Scientist: The target is the DUF2141 domain-containing protein from Haliscomenobacter.

Target sequence: MNFLLIFLFPLFQTEQSGLLQVKVTNVQEHKGSIRMAVYNHEKSFPSESHSFRGGVLSLAPGIAHTLSCHNLPFGQYAIAVYQDLNNNGKMDKNGLGIPTEPYAFSNNVRVKWRSPRFGEAAFVFGQARQELVLSLKRWSEY

Starting minibinder: SFFEEMEYPELRELFRQYEELMEGPGLSEEQKEELDREVDELLADFDREEARIERDAREDGEAARNAEARREEARQEFFRNLRELLRRFQQ

The two are predicted to dock like this:
């Protein structure tokens, strides 16, 4: 009398999380690290201290420039990445507040003089495995 | 924070004007290149002055006490110079 329970078990335990892979392009000379922050709502975006998840990829020759976020709940997210050239753990800026390290946001939003809004960078994550491609640029290239 | 709203509204407005010049039809390619070079020079001048302020503050207690006032003056000088530069290209 339990074979129907086996068949129905997957329906009651619907997959609600997956693997997000973020491929980062235009990486400078394999130097330092790529740092990633994942955000799930407007008020936290893009504050580094209030991200939903984070990731760090140390760069070296032969290392694929992909950061993985495992078991990410399905939902709406925005992503920020930068190349931390000196491994100090933060985005370096000059005295005008201008970033001095390469960066990108999801949807490759063009961002120079203001933070992007969450809605501009937002994407839907809803598959067991999903890939994004973000291209790093210096501030001057935006 | 990772990337904040520009702390200086004046700078945000000046760079909006810069982008309008660079993306608009009013300047020749030669004029756009000249504007870019001059903006780059202003940025480089600011970076050098900031480095000078930091170095002086490490070496002298009075300079350390005055460092923030000097940083503010350097920012205001940059804003003035950028505004004058943009005016020259706007007519």

Colleague: All structures and binding effects here are computed, and none has been tested experimentally.

Scientist: The first round is L11F+F46L+D47N+E50K. Binder Leu11, in helix 1, contacts target Leu96 and Trp113. In helix 2, Phe46 meets target Gly95 and Leu96, Asp47 grazes target Asn94, and Glu50 hydrogen-bonds to the Gly95 backbone. Does the variant retain, exceed or fall short of the starting design's binding?

Colleague: It is predicted to fall far short, so the start remains the parent sequence. The binder cannot be placed reliably on the target, and no single edit can be blamed.

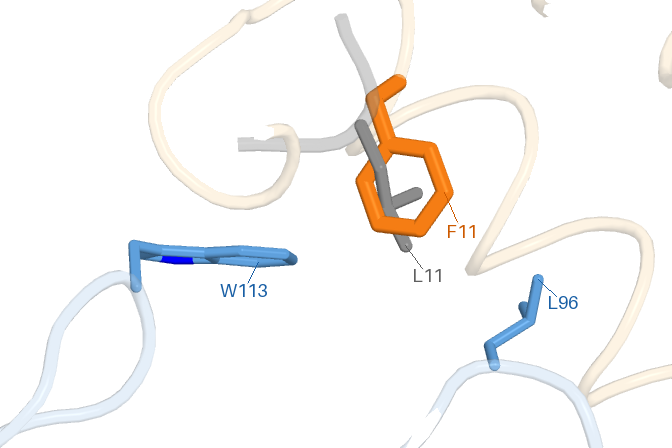
L11F, with the old side chain gray, the new one orange, and target Leu96 and Trp113 blue. Here and below, any dashes link polar atoms that lie close in one sampled model; the description keeps to bonds found in a majority of the models.

Scientist: In the binder's opening loop, Phe3 touches target Pro99, Tyr103, Phe105, Arg114 and Ser115. Does binding drop with F3I?

Colleague: No, predicted binding holds steady, and the parent keeps Phe3. Isoleucine retains target Tyr103 and Phe105, plus a backbone hydrogen bond to Ser115, so a smaller hydrophobic group seems sufficient.

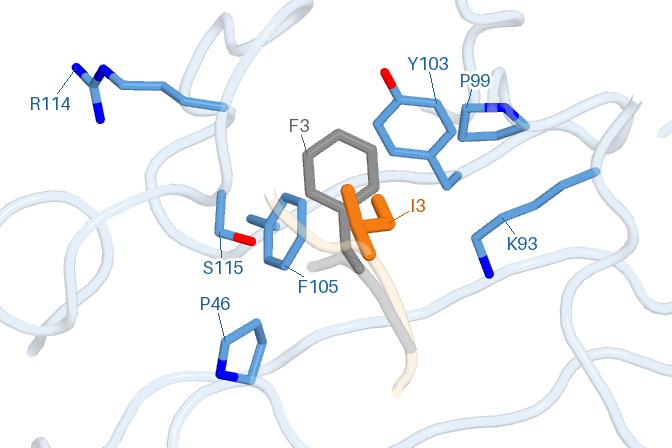
F3I among target Pro99, Tyr103, Phe105, Arg114 and Ser115.

Scientist: Met6, in the same loop, rests against target Trp113. How should M6F rank against the parent sequence?

Colleague: Above it in predicted binding, so M6F is carried forward. Phe6 keeps target Trp113 and adds Gly97 and Ile98, although binder Ser1 loses its backbone hydrogen bond to target Lys93. An aromatic ring may suit this nonpolar patch better than flexible methionine.

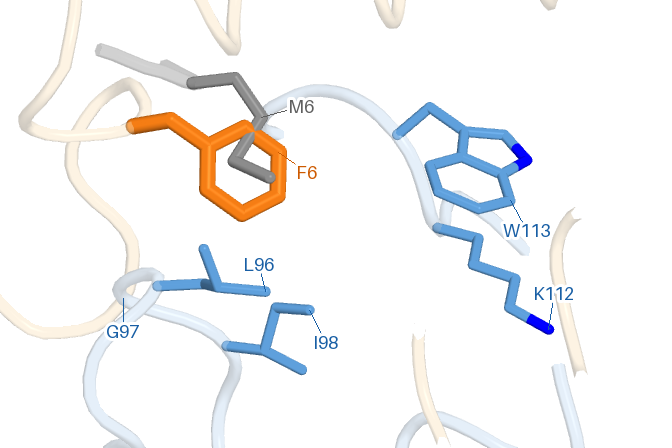
M6F beside target Gly97, Ile98 and Trp113.

Scientist: The binder's loop residue Tyr8 lies against target Leu96. Is Y8W likely to make it stickier?

Colleague: No, binding is expected to be about unchanged, and Tyr8 stays. Tryptophan only brushes target Gly95 and Leu96, so its extra surface apparently goes unused.

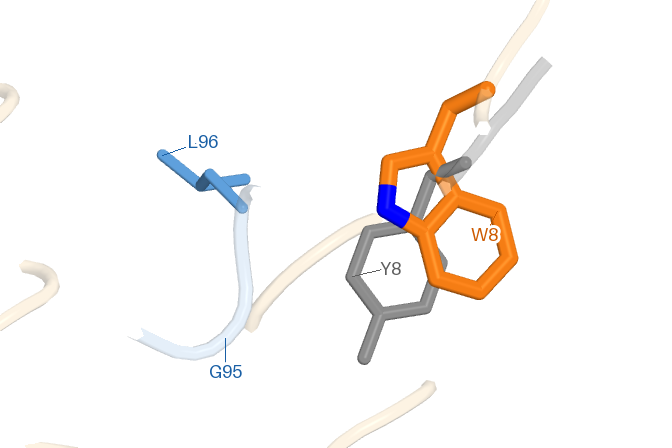
Y8W near target Gly95 and Leu96.

Scientist: Consider E50I, replacing the helix 2 glutamate that hydrogen-bonds to target Gly95. Does it raise, lower or preserve binding?

Colleague: It lowers predicted binding and is set aside. Ile50 has no lasting contact, and binder Phe6 loses target Ile98, though the Ser1 bond returns and binder Phe79 meets target Leu96. Isoleucine's side chain cannot accept a hydrogen bond, which probably contributes.

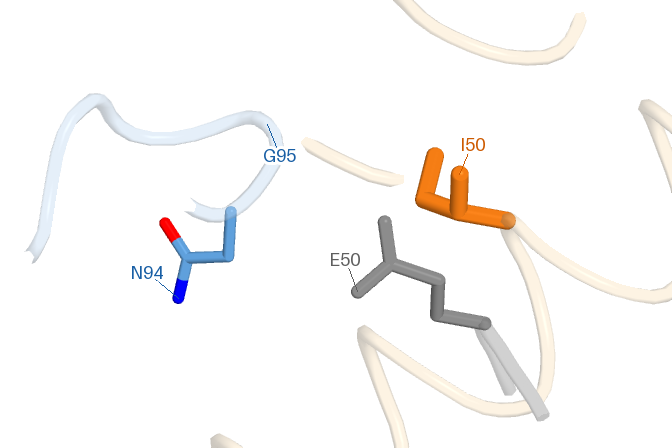
E50I near target Asn94 and Gly95.

Scientist: E50N puts a polar amide in place of that same glutamate. Should it bind worse than the parent sequence?

Colleague: Yes, the prediction is worse, so Glu50 stays. Asn50 makes no stable contact, although binder Leu43 now meets target Trp113. Shorter and uncharged, asparagine may be unable to hold the target's Gly95 backbone.

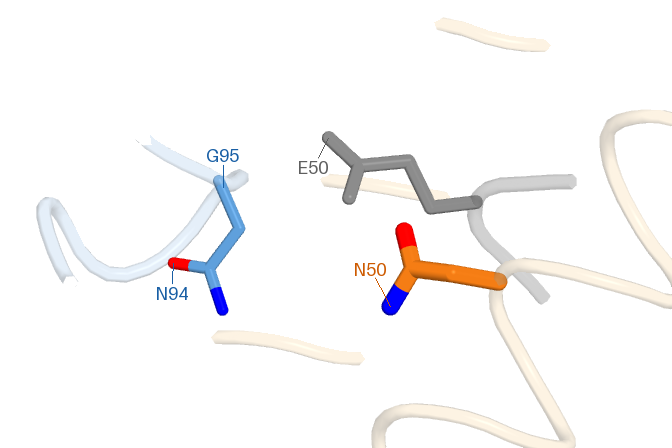
E50N near target Asn94 and Gly95.

Scientist: F6W enlarges the binder ring touching target Gly97, Ile98 and Trp113. Does it retain, exceed or fall short of the parent's binding?

Colleague: It is predicted to retain it, and Phe6 stays. Trp6 has no persistent partner, but binder Phe2 reaches target Met91 and binder Arg75 hydrogen-bonds to the target's Gly95 backbone. These gains may compensate, though position 6 contacts alone evidently don't explain the ranking.

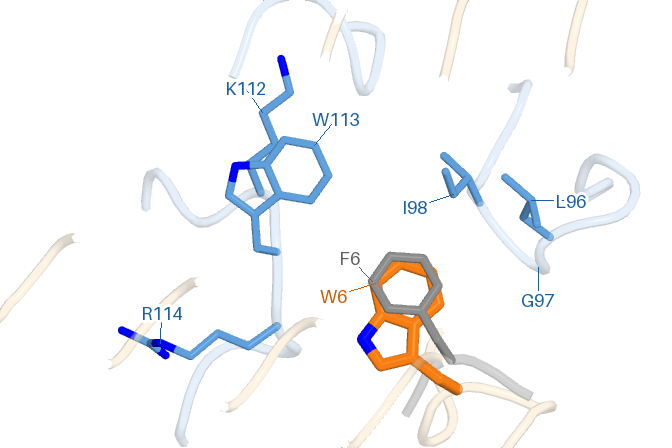
F6W with target Gly97, Ile98 and Trp113.

Scientist: Next is F3Y+E4H+F15L+F46V. Binder Phe3 contacts target Pro99, Tyr103, Phe105 and Ser115, while neighboring Glu4 skims target Lys93 and Ser115. Phe15, in helix 1, meets target Trp113, and binder Phe46 covers target Gly95 and Leu96. Does binding drop?

Colleague: Yes, predicted binding drops sharply, and the parent sequence stands. No dependable bound arrangement emerges. Shrinking two helical phenylalanines could remove important nonpolar packing, but the edits' effects cannot be separated.

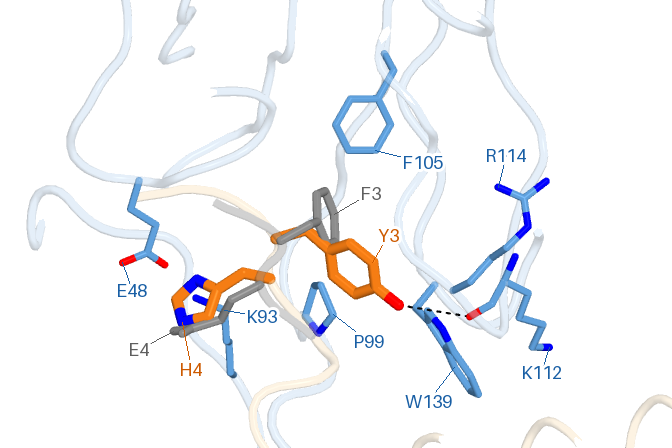
F3Y+E4H with target residues including Lys93, Pro99, Phe105 and Arg114.

Scientist: Phe78, in the binder's helix 3, sits against target Leu96. Where should F78D rank?

Colleague: Far below the parent in modelled binding, so it is dropped. Asp78 hardly reaches Leu96, and binder Phe6 loses target Trp113. Gains elsewhere, including a salt bridge from binder Asp40 to target Lys112, don't make up for it. A charged group is probably costly beside leucine, and may also disturb the binder's own packing.

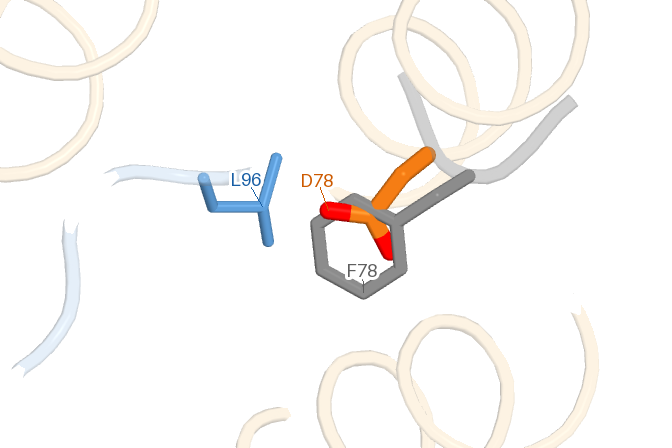
F78D beside target Leu96.

Scientist: F3L+F6W+Y8P+E50S changes the binder's Phe3 by target Pro99, Tyr103 and Phe105, its Phe6 by target Ile98 and Trp113, its Tyr8 by target Leu96, and its Glu50 by target Gly95. Is that likely to be stickier?

Colleague: No, computed binding is about the same, and none is adopted. The loop contacts rearrange: Leu3 meets target Pro46, Trp6 meets target Pro99, Tyr103, Val111, Arg114 and Ser115, and Pro8 keeps target Leu96. That leucine loses binder Leu11 but gains Phe79. Ser50 has no lasting contact, a loss the repositioned tryptophan may offset.

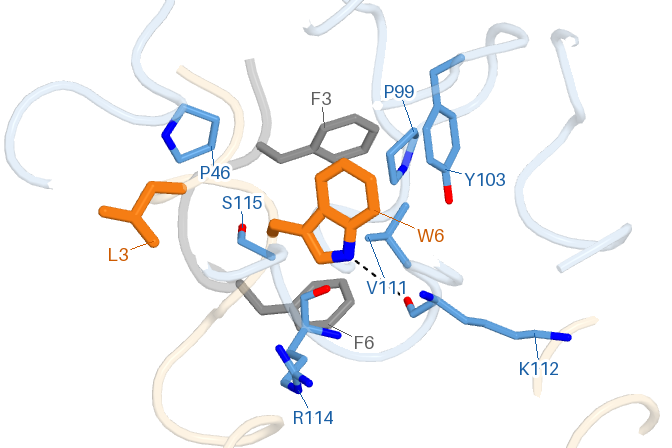
F3L+F6W with target Pro46, Pro99, Tyr103, Val111 and Arg114.

Scientist: Consider S1G at the binder's tip, where serine touches target Ser47. Does it raise, lower or preserve binding?

Colleague: It preserves predicted binding, and Ser1 stays. Glycine only grazes target Glu48, suggesting that the serine side chain contributes little.

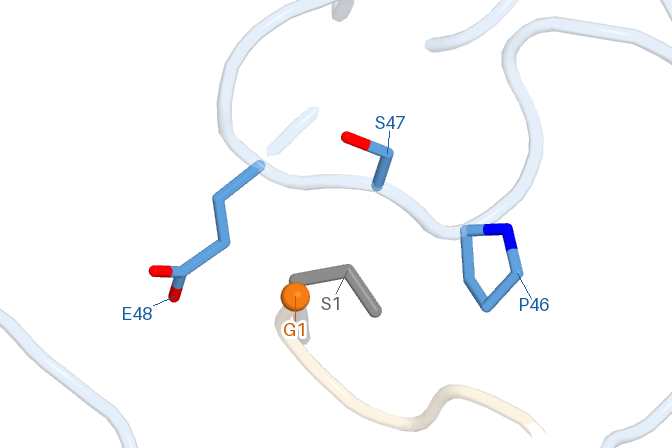
S1G near target Pro46, Ser47 and Glu48.

Scientist: Arg75, in helix 3, makes only glancing contact with target Gly95 and Leu96. Should R75T bind worse than the parent sequence?

Colleague: Yes, it is expected to, so Arg75 stays. Thr75 just brushes Leu96, and binder Tyr8 loses its contact there. Arginine's length may support neighboring residues or let it reach the target backbone, but its faint contacts in the parent leave the cause uncertain.

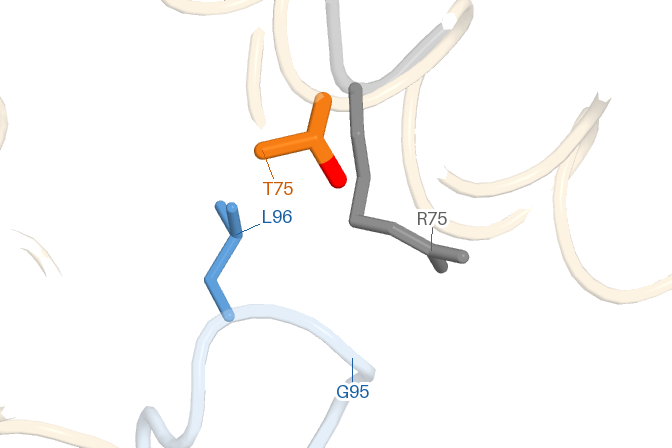
R75T near target Gly95 and Leu96.

Scientist: Tyr18, in helix 1, leans on target Trp113. Does Y18M retain, exceed or fall short of the parent's binding?

Colleague: It exceeds it by a large predicted margin and joins the parent sequence. Met18 still touches Trp113, while binder Phe6 loses that contact. Binder Phe15 gains target Ile98, binder Glu4 gains target Ser47, and the Ser1 bond to target Lys93 returns. Perhaps slimmer, flexible methionine accommodates the tryptophan better and lets the surrounding interface settle.

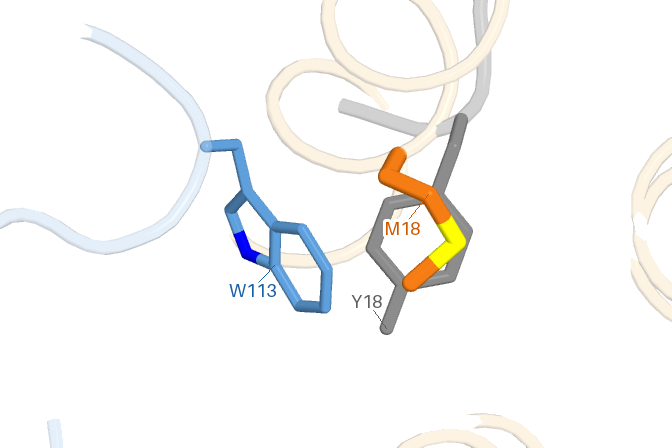
Y18M beside target Trp113.

Scientist: Now E4H+E33R+D36E+V39F. Binder Glu4 hydrogen-bonds to target Ser47. In helix 2, Glu33 has no regular target partner, Asp36 forms a salt bridge with target Lys112, and Val39 touches target Trp113. How should this rank?

Colleague: Above the parent in predicted binding, and all four are carried forward. His4 nestles among target Pro99, Tyr103, Phe105 and Pro116. It hydrogen-bonds to the target's Tyr103 and Arg114 backbone, and through its own backbone to target Ser115. Phe39 spans target Trp113 and Trp139, Glu36 keeps the salt bridge, and Arg33 remains unengaged.

Elsewhere, binder Phe6 trades target Gly97 for Trp113 and Arg114, and binder Arg75 bonds to target Gly95. The Ser1 bond to target Lys93 goes, as does binder Met22's contact with Trp113. His4 and Phe39 look like plausible contributors, but neither is tested alone.

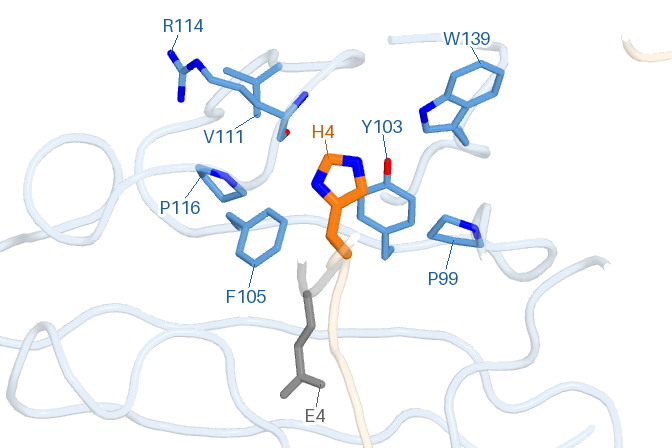
E4H, with the old binder laid onto the new pose, among target Pro99, Tyr103, Phe105, Arg114 and Pro116.

Scientist: Leu43, in helix 2, lightly contacts target Asn94, Leu96, Ile98 and Trp139. Is L43F likely to make the binder stickier?

Colleague: No, predicted binding is about unchanged, so Leu43 stays. Phe43 sits more closely against target Leu96, Ile98 and Trp139, and binder Leu11 gains Ile98. The contacts don't explain why this brings no benefit.

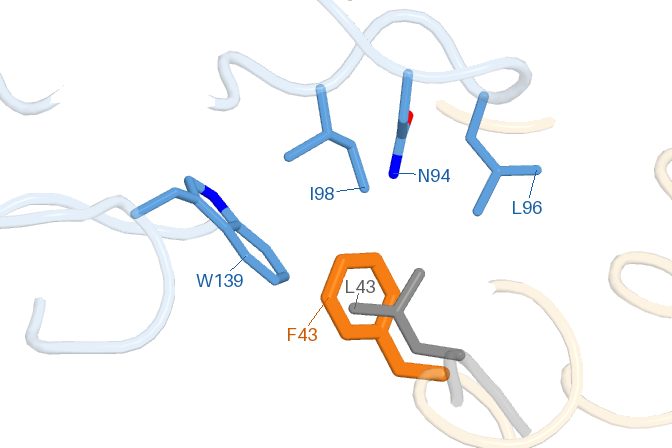
L43F among target Asn94, Leu96, Ile98 and Trp139.

Scientist: Consider F2W in the opening loop, where phenylalanine now skims target Glu48 and Met91. Does it raise, lower or preserve binding?

Colleague: It preserves modelled binding and isn't adopted. Trp2 spreads across target Arg35, Ala37, Glu48, Ala80, Val81 and Tyr82. The cost of pinning down a flexible chain end might cancel that added packing.

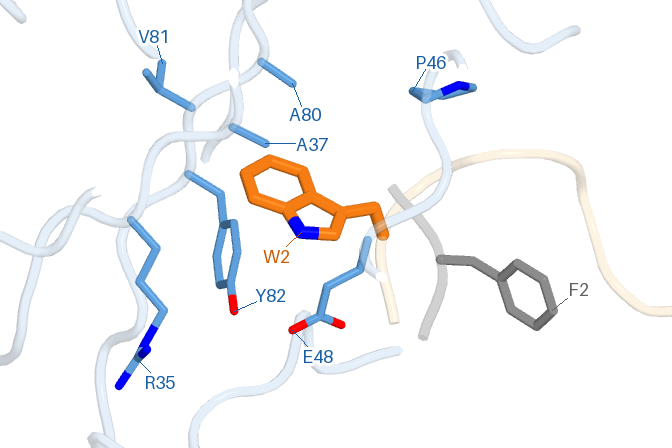
F2W with target Arg35, Ala37, Glu48, Ala80, Val81 and Tyr82.

Scientist: The binder's loop residue Glu5 brushes target Lys93, Gly97 and Ser115. Should E5N bind worse than the parent sequence?

Colleague: No, it is predicted to bind about the same, and Glu5 stays. Asn5 hydrogen-bonds to Ser115 through its own backbone, so the side chain may matter little.

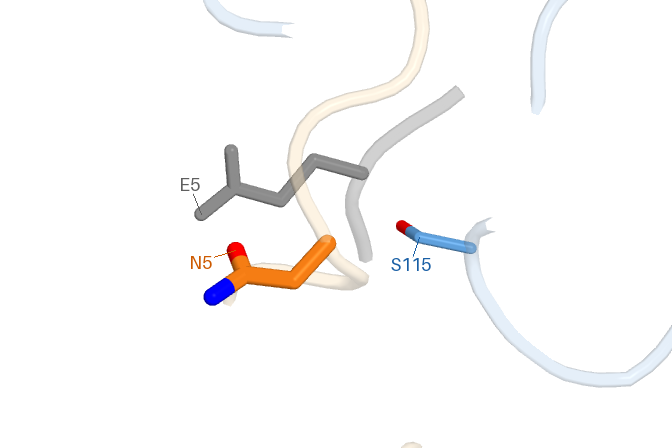
E5N beside target Ser115.

Scientist: E5M+F6Y+L11A+F78D changes that lightly engaged Glu5, binder Phe6 against target Ile98, Trp113 and Arg114, and binder Leu11 and Phe78 against target Leu96. Does it retain, exceed or fall short of the parent's binding?

Colleague: It is predicted to fall short, so the parent stands. Tyr6 and Ala11 lack stable contacts, Met5 grazes target Gly97, and Asp78 scarcely reaches Leu96. Binder Phe15 loses target Trp139, while binder Met22 and Leu43 gain target Trp113 and Ile98, respectively. F78D is a likely contributor given its effect alone, but the other edits' shares are unknown.

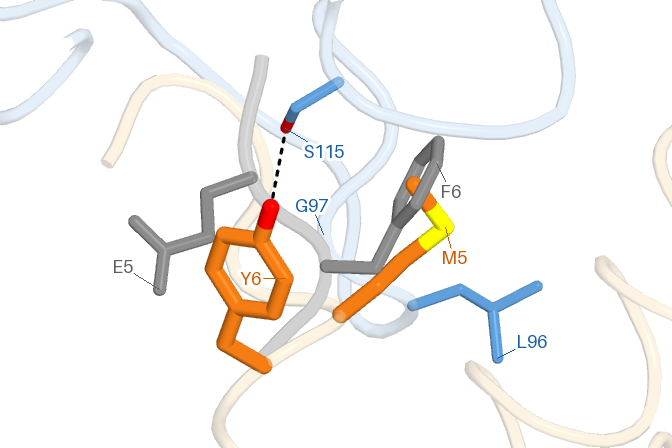
E5M+F6Y, with the old binder laid onto the new pose, near target Leu96, Gly97 and Ser115.

Scientist: Which design ranks highest overall?

Colleague: The one carrying E4H+M6F+Y18M+E33R+D36E+V39F. It is predicted to bind far better than the start, with a confidently modelled interface.

Its sequence: SFFHEFEYPELRELFRQMEELMEGPGLSEEQKRELEREFDELLADFDREEARIERDAREDGEAARNAEARREEARQEFFRNLRELLRRFQQ

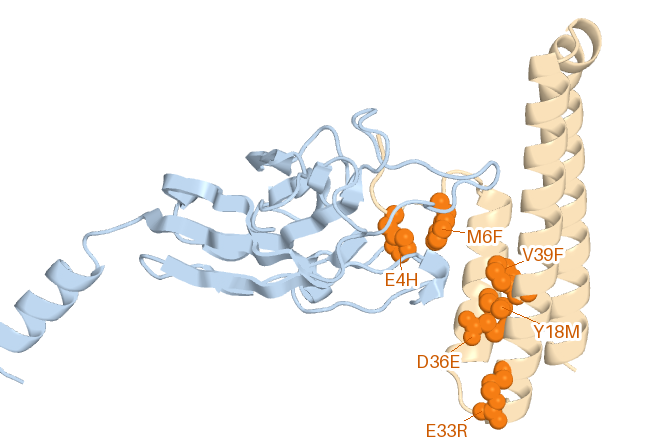
The whole final complex, with the target pale blue, the binder pale orange, and side chains that differ from the start as orange spheres.

Scientist: What does this target want from a binder?

Colleague: The predictions favor nonpolar cover around two target loop residues, Leu96 and Trp113. Binder Tyr8, Leu11, Phe46 and Phe78 surround the leucine. Binder Phe6, Phe15, Met18 and Phe39 gather around the tryptophan, with Phe15 and Phe39 also reaching target Trp139. The clearest single-edit preferences there are methionine over tyrosine at position 18 and phenylalanine over methionine at 6.

Polar contacts border these patches. Long side chains, binder Glu50 and Arg75, bond to the target's Gly95 backbone, while binder Glu19 and Glu36 pair with target Arg114 and Lys112, respectively. Binder His4 combines ring packing with hydrogen bonds near target Tyr103, though its support comes only from a combined edit.

The predictions argue against aspartate at 78, threonine at 75, isoleucine or asparagine at 50, and shrinking several hydrophobic contacts at once. They tolerate the single edits tried at positions 1, 3 and 5, but larger side chains at 2, 8 or 43 bring no expected gain, even where they touch more of the target.